Engineer: The target is the Transcriptional regulator, XRE family, from Bacillota.
Target sequence: MRSSLRKARLRAGLTQSEVARLVGLTRASYTNIERGHKNPSVVTALRIAQVLNRSVEELFSDEPPAGQAAKREANTTMDKY
The binder is a nanobody, and residues are numbered sequentially along each chain.
Starting binder sequence: QVQLVETGGGLVQAGGSLRLSCAASGNISGIDLNGWFRQAPGKQRELVAAINRNGTPGYADSVKGRFTISRDNTKGSVYLQMNSLKPEDTAVYYCAASIPLSGDTAKRYWGRGTQVTVSS

A model of the two together, with the target as the first chain:
Amino acid sequence: MRSSLRKARLRAGLTQSEVARLVGLTRASYTNIERGHKNPSVVTALRIAQVLNRSVEELFSDEPPAGQAAKREANTTMDKY
Amino acid sequence: QVQLVETGGGLVQAGGSLRLSCAASGNISGIDLNGWFRQAPGKQRELVAAINRNGTPGYADSVKGRFTISRDNTKGSVYLQMNSLKPEDTAVYYCAASIPLSGDTAKRYWGRGTQVTVSS
């Protein structure tokens, strides 16, 4: 679960389906991104951040692949956005 | 409480344009997101465009490039410029505003809607 992403969406008052519509995703694809089952592309991550008025780092920093404590470095996918 | 009133709807030929306005009153200082939704007969209400507090817009794919959302931050008024209208755009258009509450929630307010009819 990407908790920061979920919180930002809820505070914006948007459903998962509504965010998906604004960023060009199916609801299922957005849901899987929010649950942490799927990583967004660079373009998609930037678009979500713009819609929710947050930084990509803020929204996706609590998304660990297995082993977040196992030293995911500053060269993560999010650092390349 | 926030009250929202839409104006600018009407009948227009395909290819034409309309500009919708949404006047907001009440405790509008807390609004974090404004949106336009539409509901065609027999369909679910769907988000068309949104604009956040920073003025960054977002659009549904079906209207991208044809519709423009904007906001006058001084008055709290929100607008939807609709160009190149298609019969498929026929719907009641609703203005919406979201105000964050304590915790991870928000309150959404709705206008009464304005009818847009696009004839072929």

Analyst: Every structure and binding effect here is computed from models, and none has been tested in the laboratory.

Engineer: The first mutant carries two CDR3 mutations, S to R at position 98 and P to V at position 100. Where is it predicted to land relative to the parent sequence?

Analyst: Far below it, by prediction, so the parent sequence stays. In the parent, S98's side chain hydrogen-bonds to the backbone of target A12, while P100 only grazes target R11. The mutant yields no placement the model trusts, so its contacts can't be read. R is much larger than S and charged, which may not suit this spot, but the two mutations aren't separated.

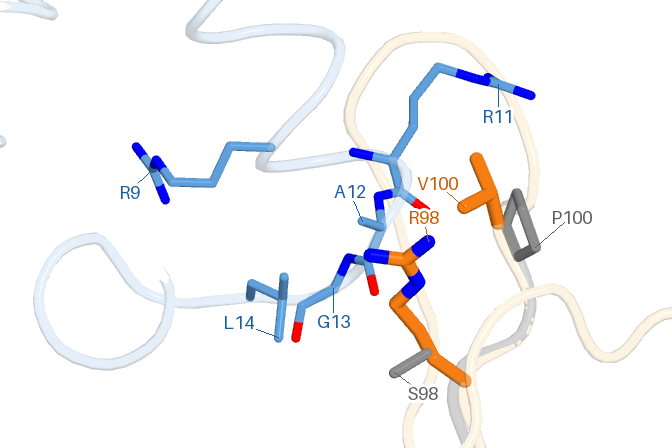
S to R at position 98 and P to V at position 100, laid onto the earlier design's pose, with the old side chains gray, the new ones orange and target residues R9, R11, A12, G13 and L14 blue. The close-ups each come from a single predicted structure, whose polar contacts are dashed; a bond that most other predictions lack is treated as absent in the text.

Engineer: Next, L to I at position 33 in CDR1, with T to R at position 56 in CDR2. What's the predicted binding outcome?

Analyst: A large reduction, so this mutant is dropped. L33 rests against target L14, and T56 lies against target Q50. With both changed, the model can't place the binder reliably. The long, charged R may fit poorly where T sat, though the contacts can't confirm that or clear the I.

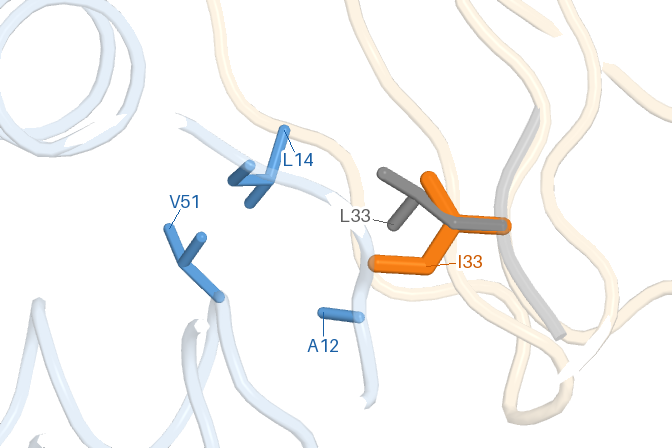
L to I at position 33, laid onto the earlier design's pose, near target residues A12, L14 and V51.

Engineer: Now Y to D at position 59 in CDR2 and D to V at position 104 in CDR3. Would swapping the parent sequence for this mutant improve the predicted hit?

Analyst: No, it's a severe predicted setback, and the parent sequence is kept. D104 lies against target K7 and L10, and V104 keeps only K7. Y59 lightly touches target R21, L22 and R47, and D59 loses the touch on R47. P100 gains contact with target R11. These modest shifts don't explain so large a drop.

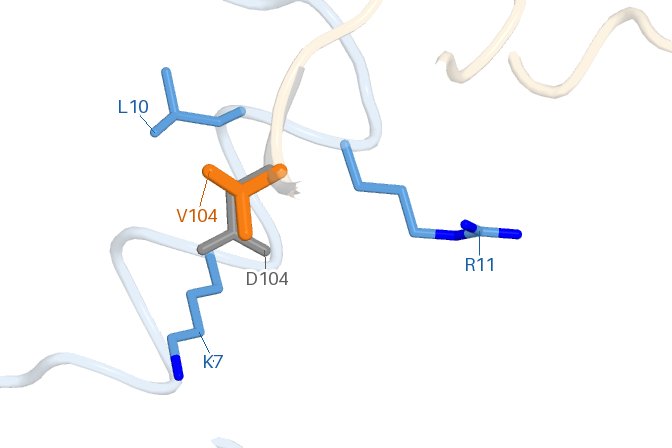
D to V at position 104, near target residues K7, L10 and R11.

Engineer: Two CDR3 mutations again, L to F at position 101 and D to R at position 104. Is this mutant predicted to bind the target more tightly or more loosely than the parent sequence?

Analyst: Neither; it's expected to bind about as well, and the parent sequence stays. L101's backbone hydrogen bond to target R11 disappears, and F101 makes no lasting contact. R104 only brushes target K7, L10 and R11. Meanwhile the backbone of A106 gains a hydrogen bond with the backbone of target L10, which may offset the loss.

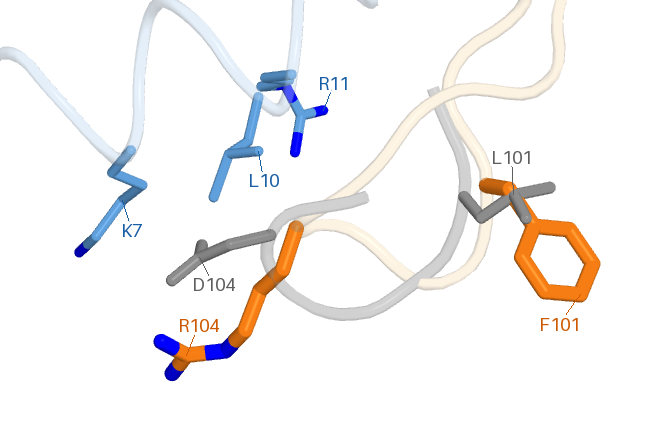
D to R at position 104 and L to F at position 101, near target residues K7, L10 and R11.

Engineer: Consider N to I at position 54 in CDR2 and P to K at position 100 in CDR3. Is binding predicted to be enhanced?

Analyst: No, it's strongly diminished in the predictions, so neither mutation is carried forward. N54 hydrogen-bonds to target N53 and lies against it, while P100 has only a light touch on target R11. No dependable pose emerges for the mutant. I can't form a side-chain hydrogen bond, a likely cost at position 54, but the K may contribute too.

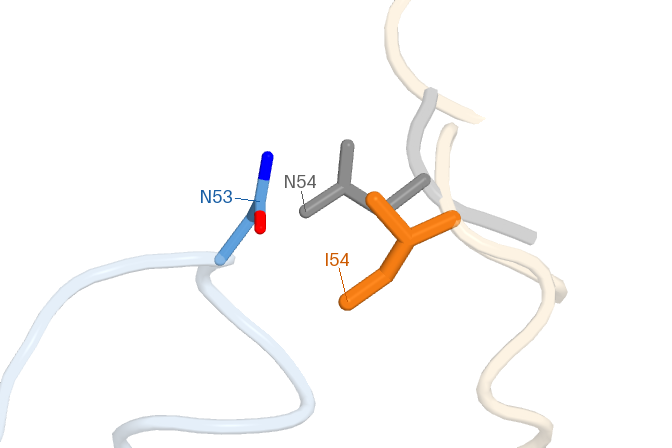
N to I at position 54, near target residue N53.

Engineer: Then two CDR2 mutations, N to S at position 52 and Y to N at position 59. Where does this mutant land in the predictions?

Analyst: Well below the parent sequence, which remains in place. N52's side chain hydrogen-bonds to the backbone of target Q50 and lies against target N53. S52 keeps the N53 contact but loses the hydrogen bond, perhaps because S is shorter. N59 still touches target R21 and L22 lightly, but no longer R47. The lost hydrogen bond is the clearest change, though the pairing leaves its share uncertain.

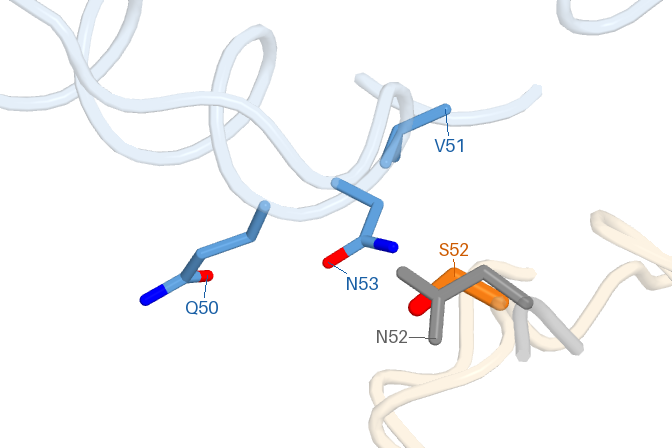
N to S at position 52, near target residues Q50, V51 and N53.

Engineer: Back in CDR3, D to Y at position 104 and T to S at position 105. What's the predicted binding outcome?

Analyst: An improvement, so this mutant becomes the new parent sequence. Y104 keeps the contact with target K7 that D104 had, though not the one with L10. S105 touches target L10 and R11 as lightly as T105 did. Binder K64 also no longer sits close to target R47, which has the same charge. Y's broad aromatic ring may suit this surface better than D, but the contacts show no clear gain there.

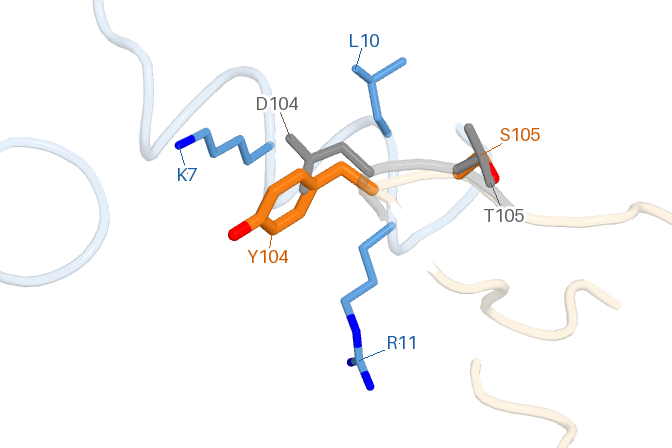
D to Y at position 104 and T to S at position 105, near target residues K7, L10 and R11.

Engineer: From that new parent sequence, L to F at position 33 in CDR1 and Y to A at position 59 in CDR2. Would swapping it in improve the predicted hit?

Analyst: No, it's a lateral change, and the parent sequence stays. F33 still lies against target L14, as L33 does; both side chains are hydrophobic, which may be why the swap is tolerated. A59 touches only target L22, and the backbone hydrogen bond from P57 to target R47 is lost, without a noticeable predicted penalty overall.

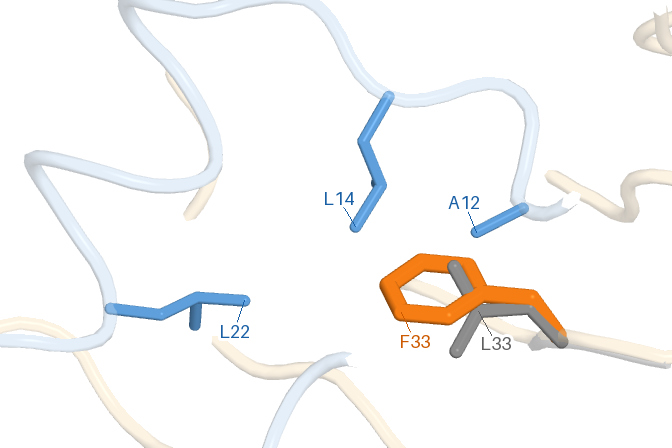
L to F at position 33, near target residues A12, L14 and L22.

Engineer: The same F at position 33, now with S to L at position 98 in CDR3. Is it predicted to bind more tightly or more loosely?

Analyst: More loosely, so the parent sequence is unchanged. F33 shifts to target A12, V51 and L52, while L98 lies against target G13 and L14, where S98 had only light contact with A12 and G13. N52 even gains a hydrogen bond to the backbone of target V51, but A60 loses its contact with target R21. More hydrophobic contact doesn't rescue this mutant, perhaps because L gives up S's polarity.

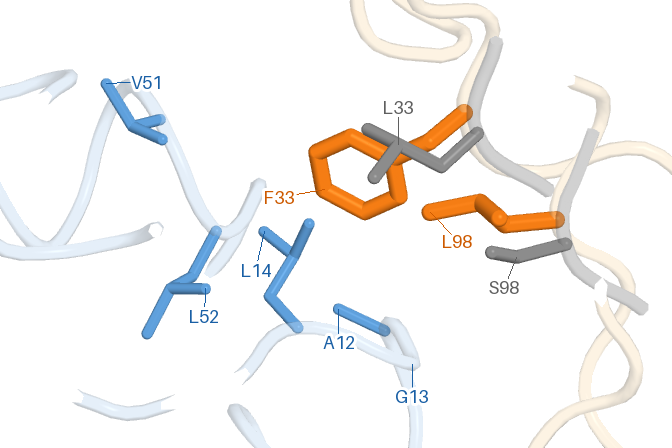
L to F at position 33 and S to L at position 98, near target residues A12, G13, L14, V51 and L52.

Engineer: Next come Y to L at position 59 in CDR2 and A to G at position 106 in CDR3. Is binding predicted to be enhanced?

Analyst: No, it's sharply diminished by prediction, and both mutations are left behind. In the parent, both residues make only light contacts: Y59 with target R21, L22 and R47, and A106 with target L10, R11, A12 and G13. The model finds no convincing arrangement for the mutant, and those light contacts don't explain why.

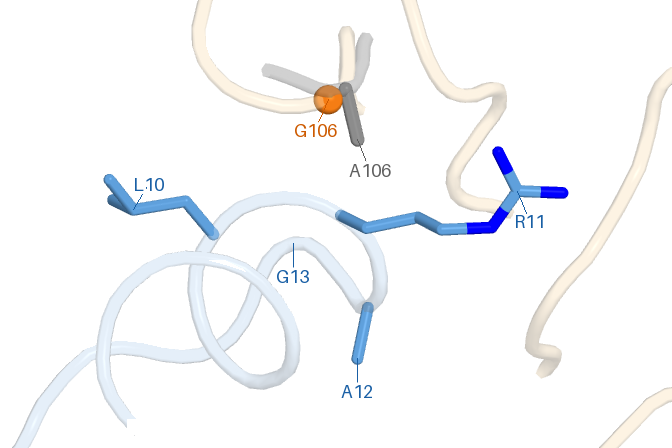
A to G at position 106, near target residues L10, R11, A12 and G13.

Engineer: What about P to W at position 57 in CDR2 with S to L at position 105 in CDR3? Where does that mutant land in the predictions?

Analyst: Far below the parent sequence, which is retained. The backbone hydrogen bond at position 57 moves from target R47 to target Q50, and T56's side chain gains one to Q50's backbone. L105 touches target L10 and R11 as lightly as S105 does. On contacts alone this looks no poorer, so the large drop goes unexplained.

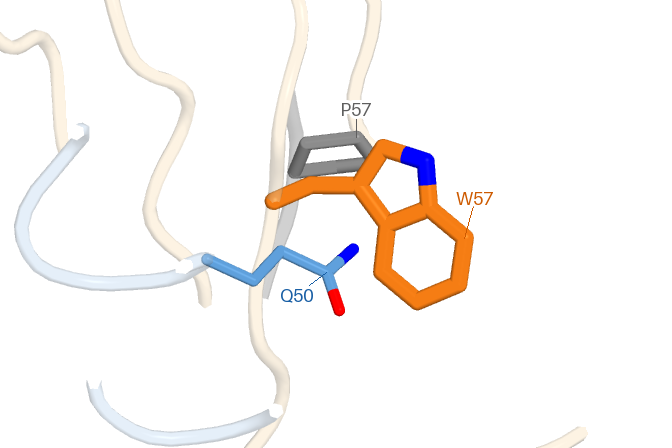
P to W at position 57, near target residue Q50.

Engineer: Two more in CDR3, S to I at position 98 and S to Y at position 105. What's the predicted binding outcome?

Analyst: A large reduction, so the parent sequence holds its place. I98 lies against target G13, but it's bulky and has no polar group to replace S's, a plausible cost. Y105 touches only target L10, not R11. The P57 backbone hydrogen bond to target R47 is lost, and K64 again sits near that like-charged residue. Which change matters most is unclear.

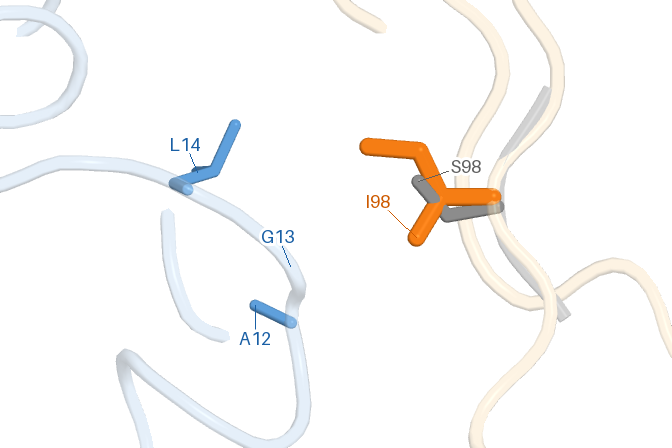
S to I at position 98, with the old binder laid onto the new pose, near target residues A12, G13 and L14.

Engineer: In CDR2, T to N at position 56 and G to A at position 58. Would swapping the parent sequence for this mutant improve the predicted hit?

Analyst: Yes, an improvement, and it becomes the parent sequence. N56 settles against target Q50, which T56 only grazed, and A58 settles against target L22, where G58 had light contact. The small hydrophobic methyl group that A adds may suit L22. These gains come despite losing the P57 hydrogen bond to target R47 and bringing K64 back near R47. The two mutations share the credit.

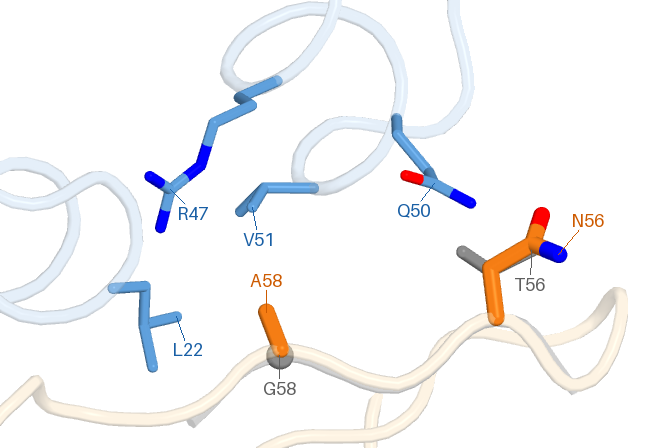
G to A at position 58 and T to N at position 56, near target residues L22, R47, Q50 and V51.

Engineer: Building on that, R to S at position 53 in CDR2 and S to Y at position 98 in CDR3. More tightly or more loosely, by prediction?

Analyst: Much more loosely, so the parent sequence stands. R53 only brushes target N53, whereas S98 hydrogen-bonds to the backbone of target A12. The mutant has no pose solid enough to interpret. Y's bulk may be too much at position 98, but the loss of R53 can't be excluded.

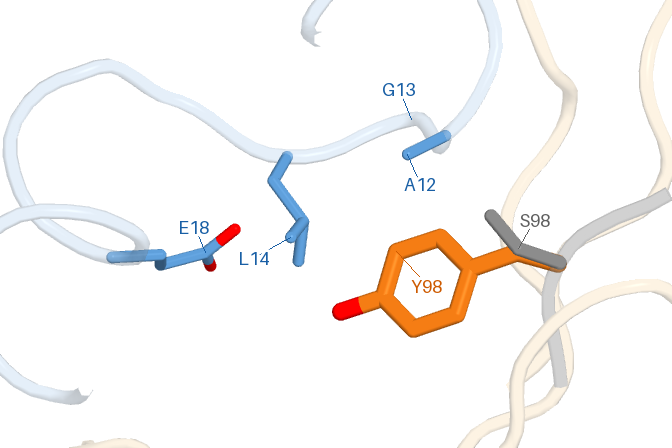
S to Y at position 98, near target residues A12, G13, L14 and E18.

Engineer: N to T at position 54 in CDR2, together with G to W at position 103 in CDR3. Is binding predicted to be enhanced?

Analyst: No, it's essentially unaltered in the predictions, and the parent sequence is kept. T54 preserves the hydrogen bond to target N53, as its polar side chain allows. W103 loses G103's backbone hydrogen bond to target R11 and only skims K7 and R11, but the backbone of neighboring S102 picks up a bond to R11.

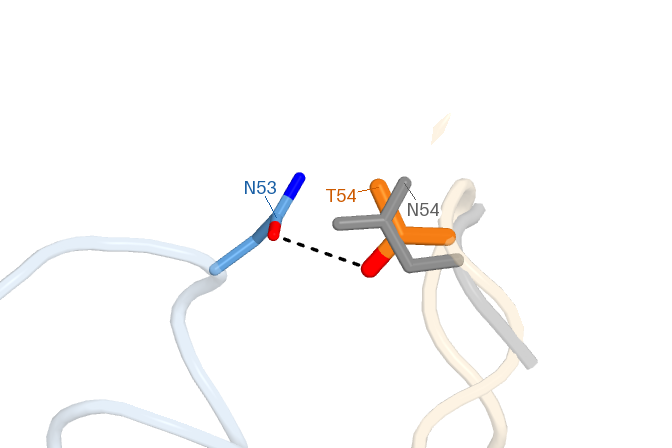
N to T at position 54, near target residue N53.

Engineer: Now S to D at position 98 and A to R at position 106, both in CDR3. Where is this mutant predicted to land?

Analyst: Far below the parent sequence, so both mutations are set aside. The parent has S98's hydrogen bond to the backbone of target A12 and A106's light contacts with target L10, R11, A12 and G13. The mutant's pose is too uncertain to show what replaces them. R106 would bring positive charge near target R11, a possible source of repulsion, but D98 could also be at fault.

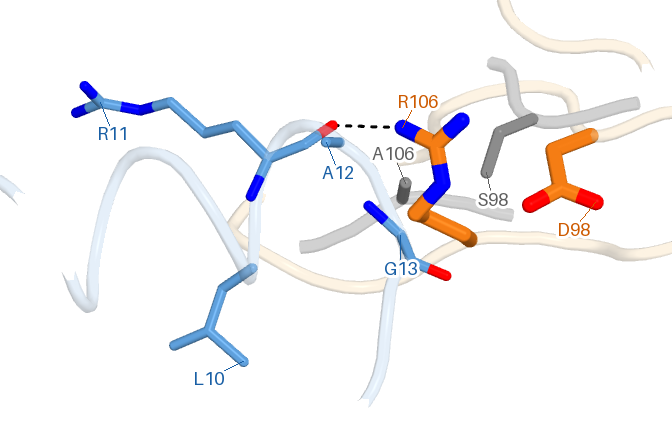
A to R at position 106 and S to D at position 98, near target residues L10, R11, A12 and G13.

Engineer: A to L at position 58 in CDR2 and P to R at position 100 in CDR3. What's the predicted binding outcome?

Analyst: A large reduction, and the parent sequence remains. A58 sits against target L22, and P100 lightly touches target R11. Again the model commits to no clear pose. L may be too bulky for the space A fills, but R100 is an equally open suspect.

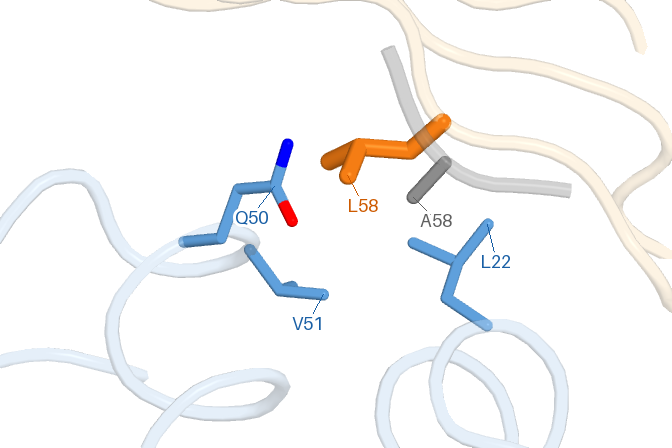
A to L at position 58, near target residues L22, Q50 and V51.

Engineer: And D to G at position 32 in CDR1 with S to N at position 98 in CDR3? Would swapping it in improve the predicted hit?

Analyst: Yes, an improvement, and this mutant takes over as the parent sequence. N98's side chain hydrogen-bonds to the backbone of both target A12 and G13, where S98 reached only A12. N is polar and still fairly small, which plausibly suits this site. Position 32 has no lasting target contact before or after, so any contribution from G32 is hidden.

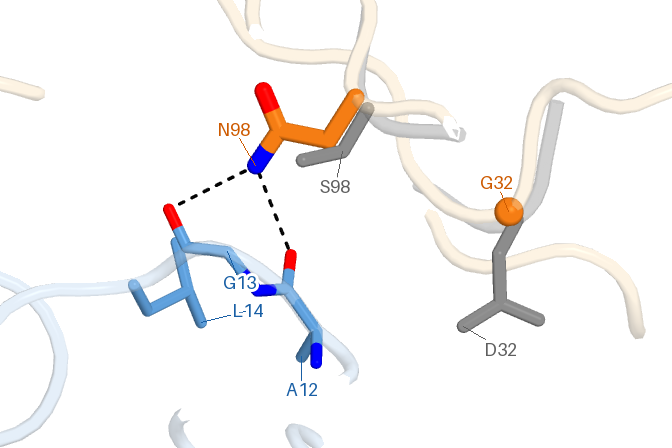
S to N at position 98 and D to G at position 32, near target residues A12, G13 and L14.

Engineer: Which sequence is the overall best, and how does it compare with the start?

Analyst: It's this latest parent sequence, predicted to bind far better than the start. It carries G32, N56, A58, N98, Y104 and S105.
Final binder sequence: QVQLVETGGGLVQAGGSLRLSCAASGNISGIGLNGWFRQAPGKQRELVAAINRNGNPAYADSVKGRFTISRDNTKGSVYLQMNSLKPEDTAVYYCAANIPLSGYSAKRYWGRGTQVTVSS

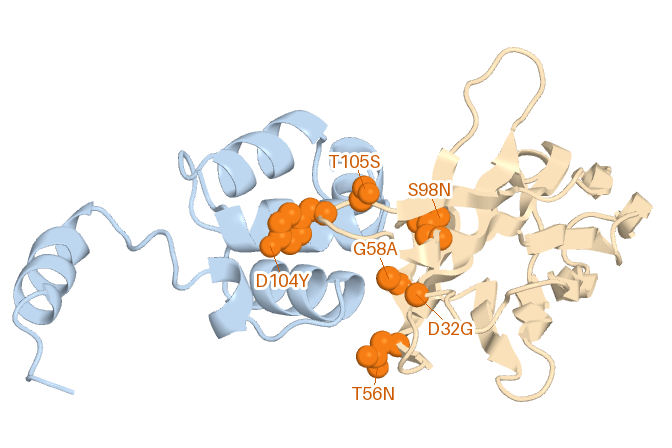
The whole final complex, with the target pale blue, the binder pale orange and the side chains that differ from the start shown as orange spheres.

Engineer: What does this target want from a binder?

Analyst: At position 98, the predictions favor a compact, polar, uncharged side chain that can hydrogen-bond to the backbone of target A12 and G13. N does best and S works, while R, L, I, Y and D all appear in losing mutants, though each has a partner mutation.

In CDR2, they favor N52 for the backbone of target Q50, and N or T at position 54 for target N53. N56 against Q50 and A58 against L22 arrive together in an improved mutant. R56 and L58 appear in poor ones, so modest size looks safer there.

In CDR1, a hydrophobic residue at position 33 suits target L14. L is the safe choice, F is tolerated in one pairing, and I is unresolved.

Near target K7 and L10, Y104 is favored, although its gain comes alongside S105. R104 is tolerated with F101, so charge alone doesn't settle that position. Keeping P100 and A106 looks prudent, since every mutant that changes either one falls sharply. Added positive charge near target R11 is a reasonable thing to avoid, but not a proven cause. Backbone hydrogen bonds to R11 from positions 101 to 103 seem able to shift between neighbors.

Position 59 is murkier: A is tolerated, while D, N and L occur only in losing pairs.

The framework supplies opposite charges, with binder E46 pairing with target R21 and binder R108 with target E18. F37 and L47 add hydrophobic contact around E18 and L22. None of these four is varied here, so keeping them is the cautious choice, not a tested lesson.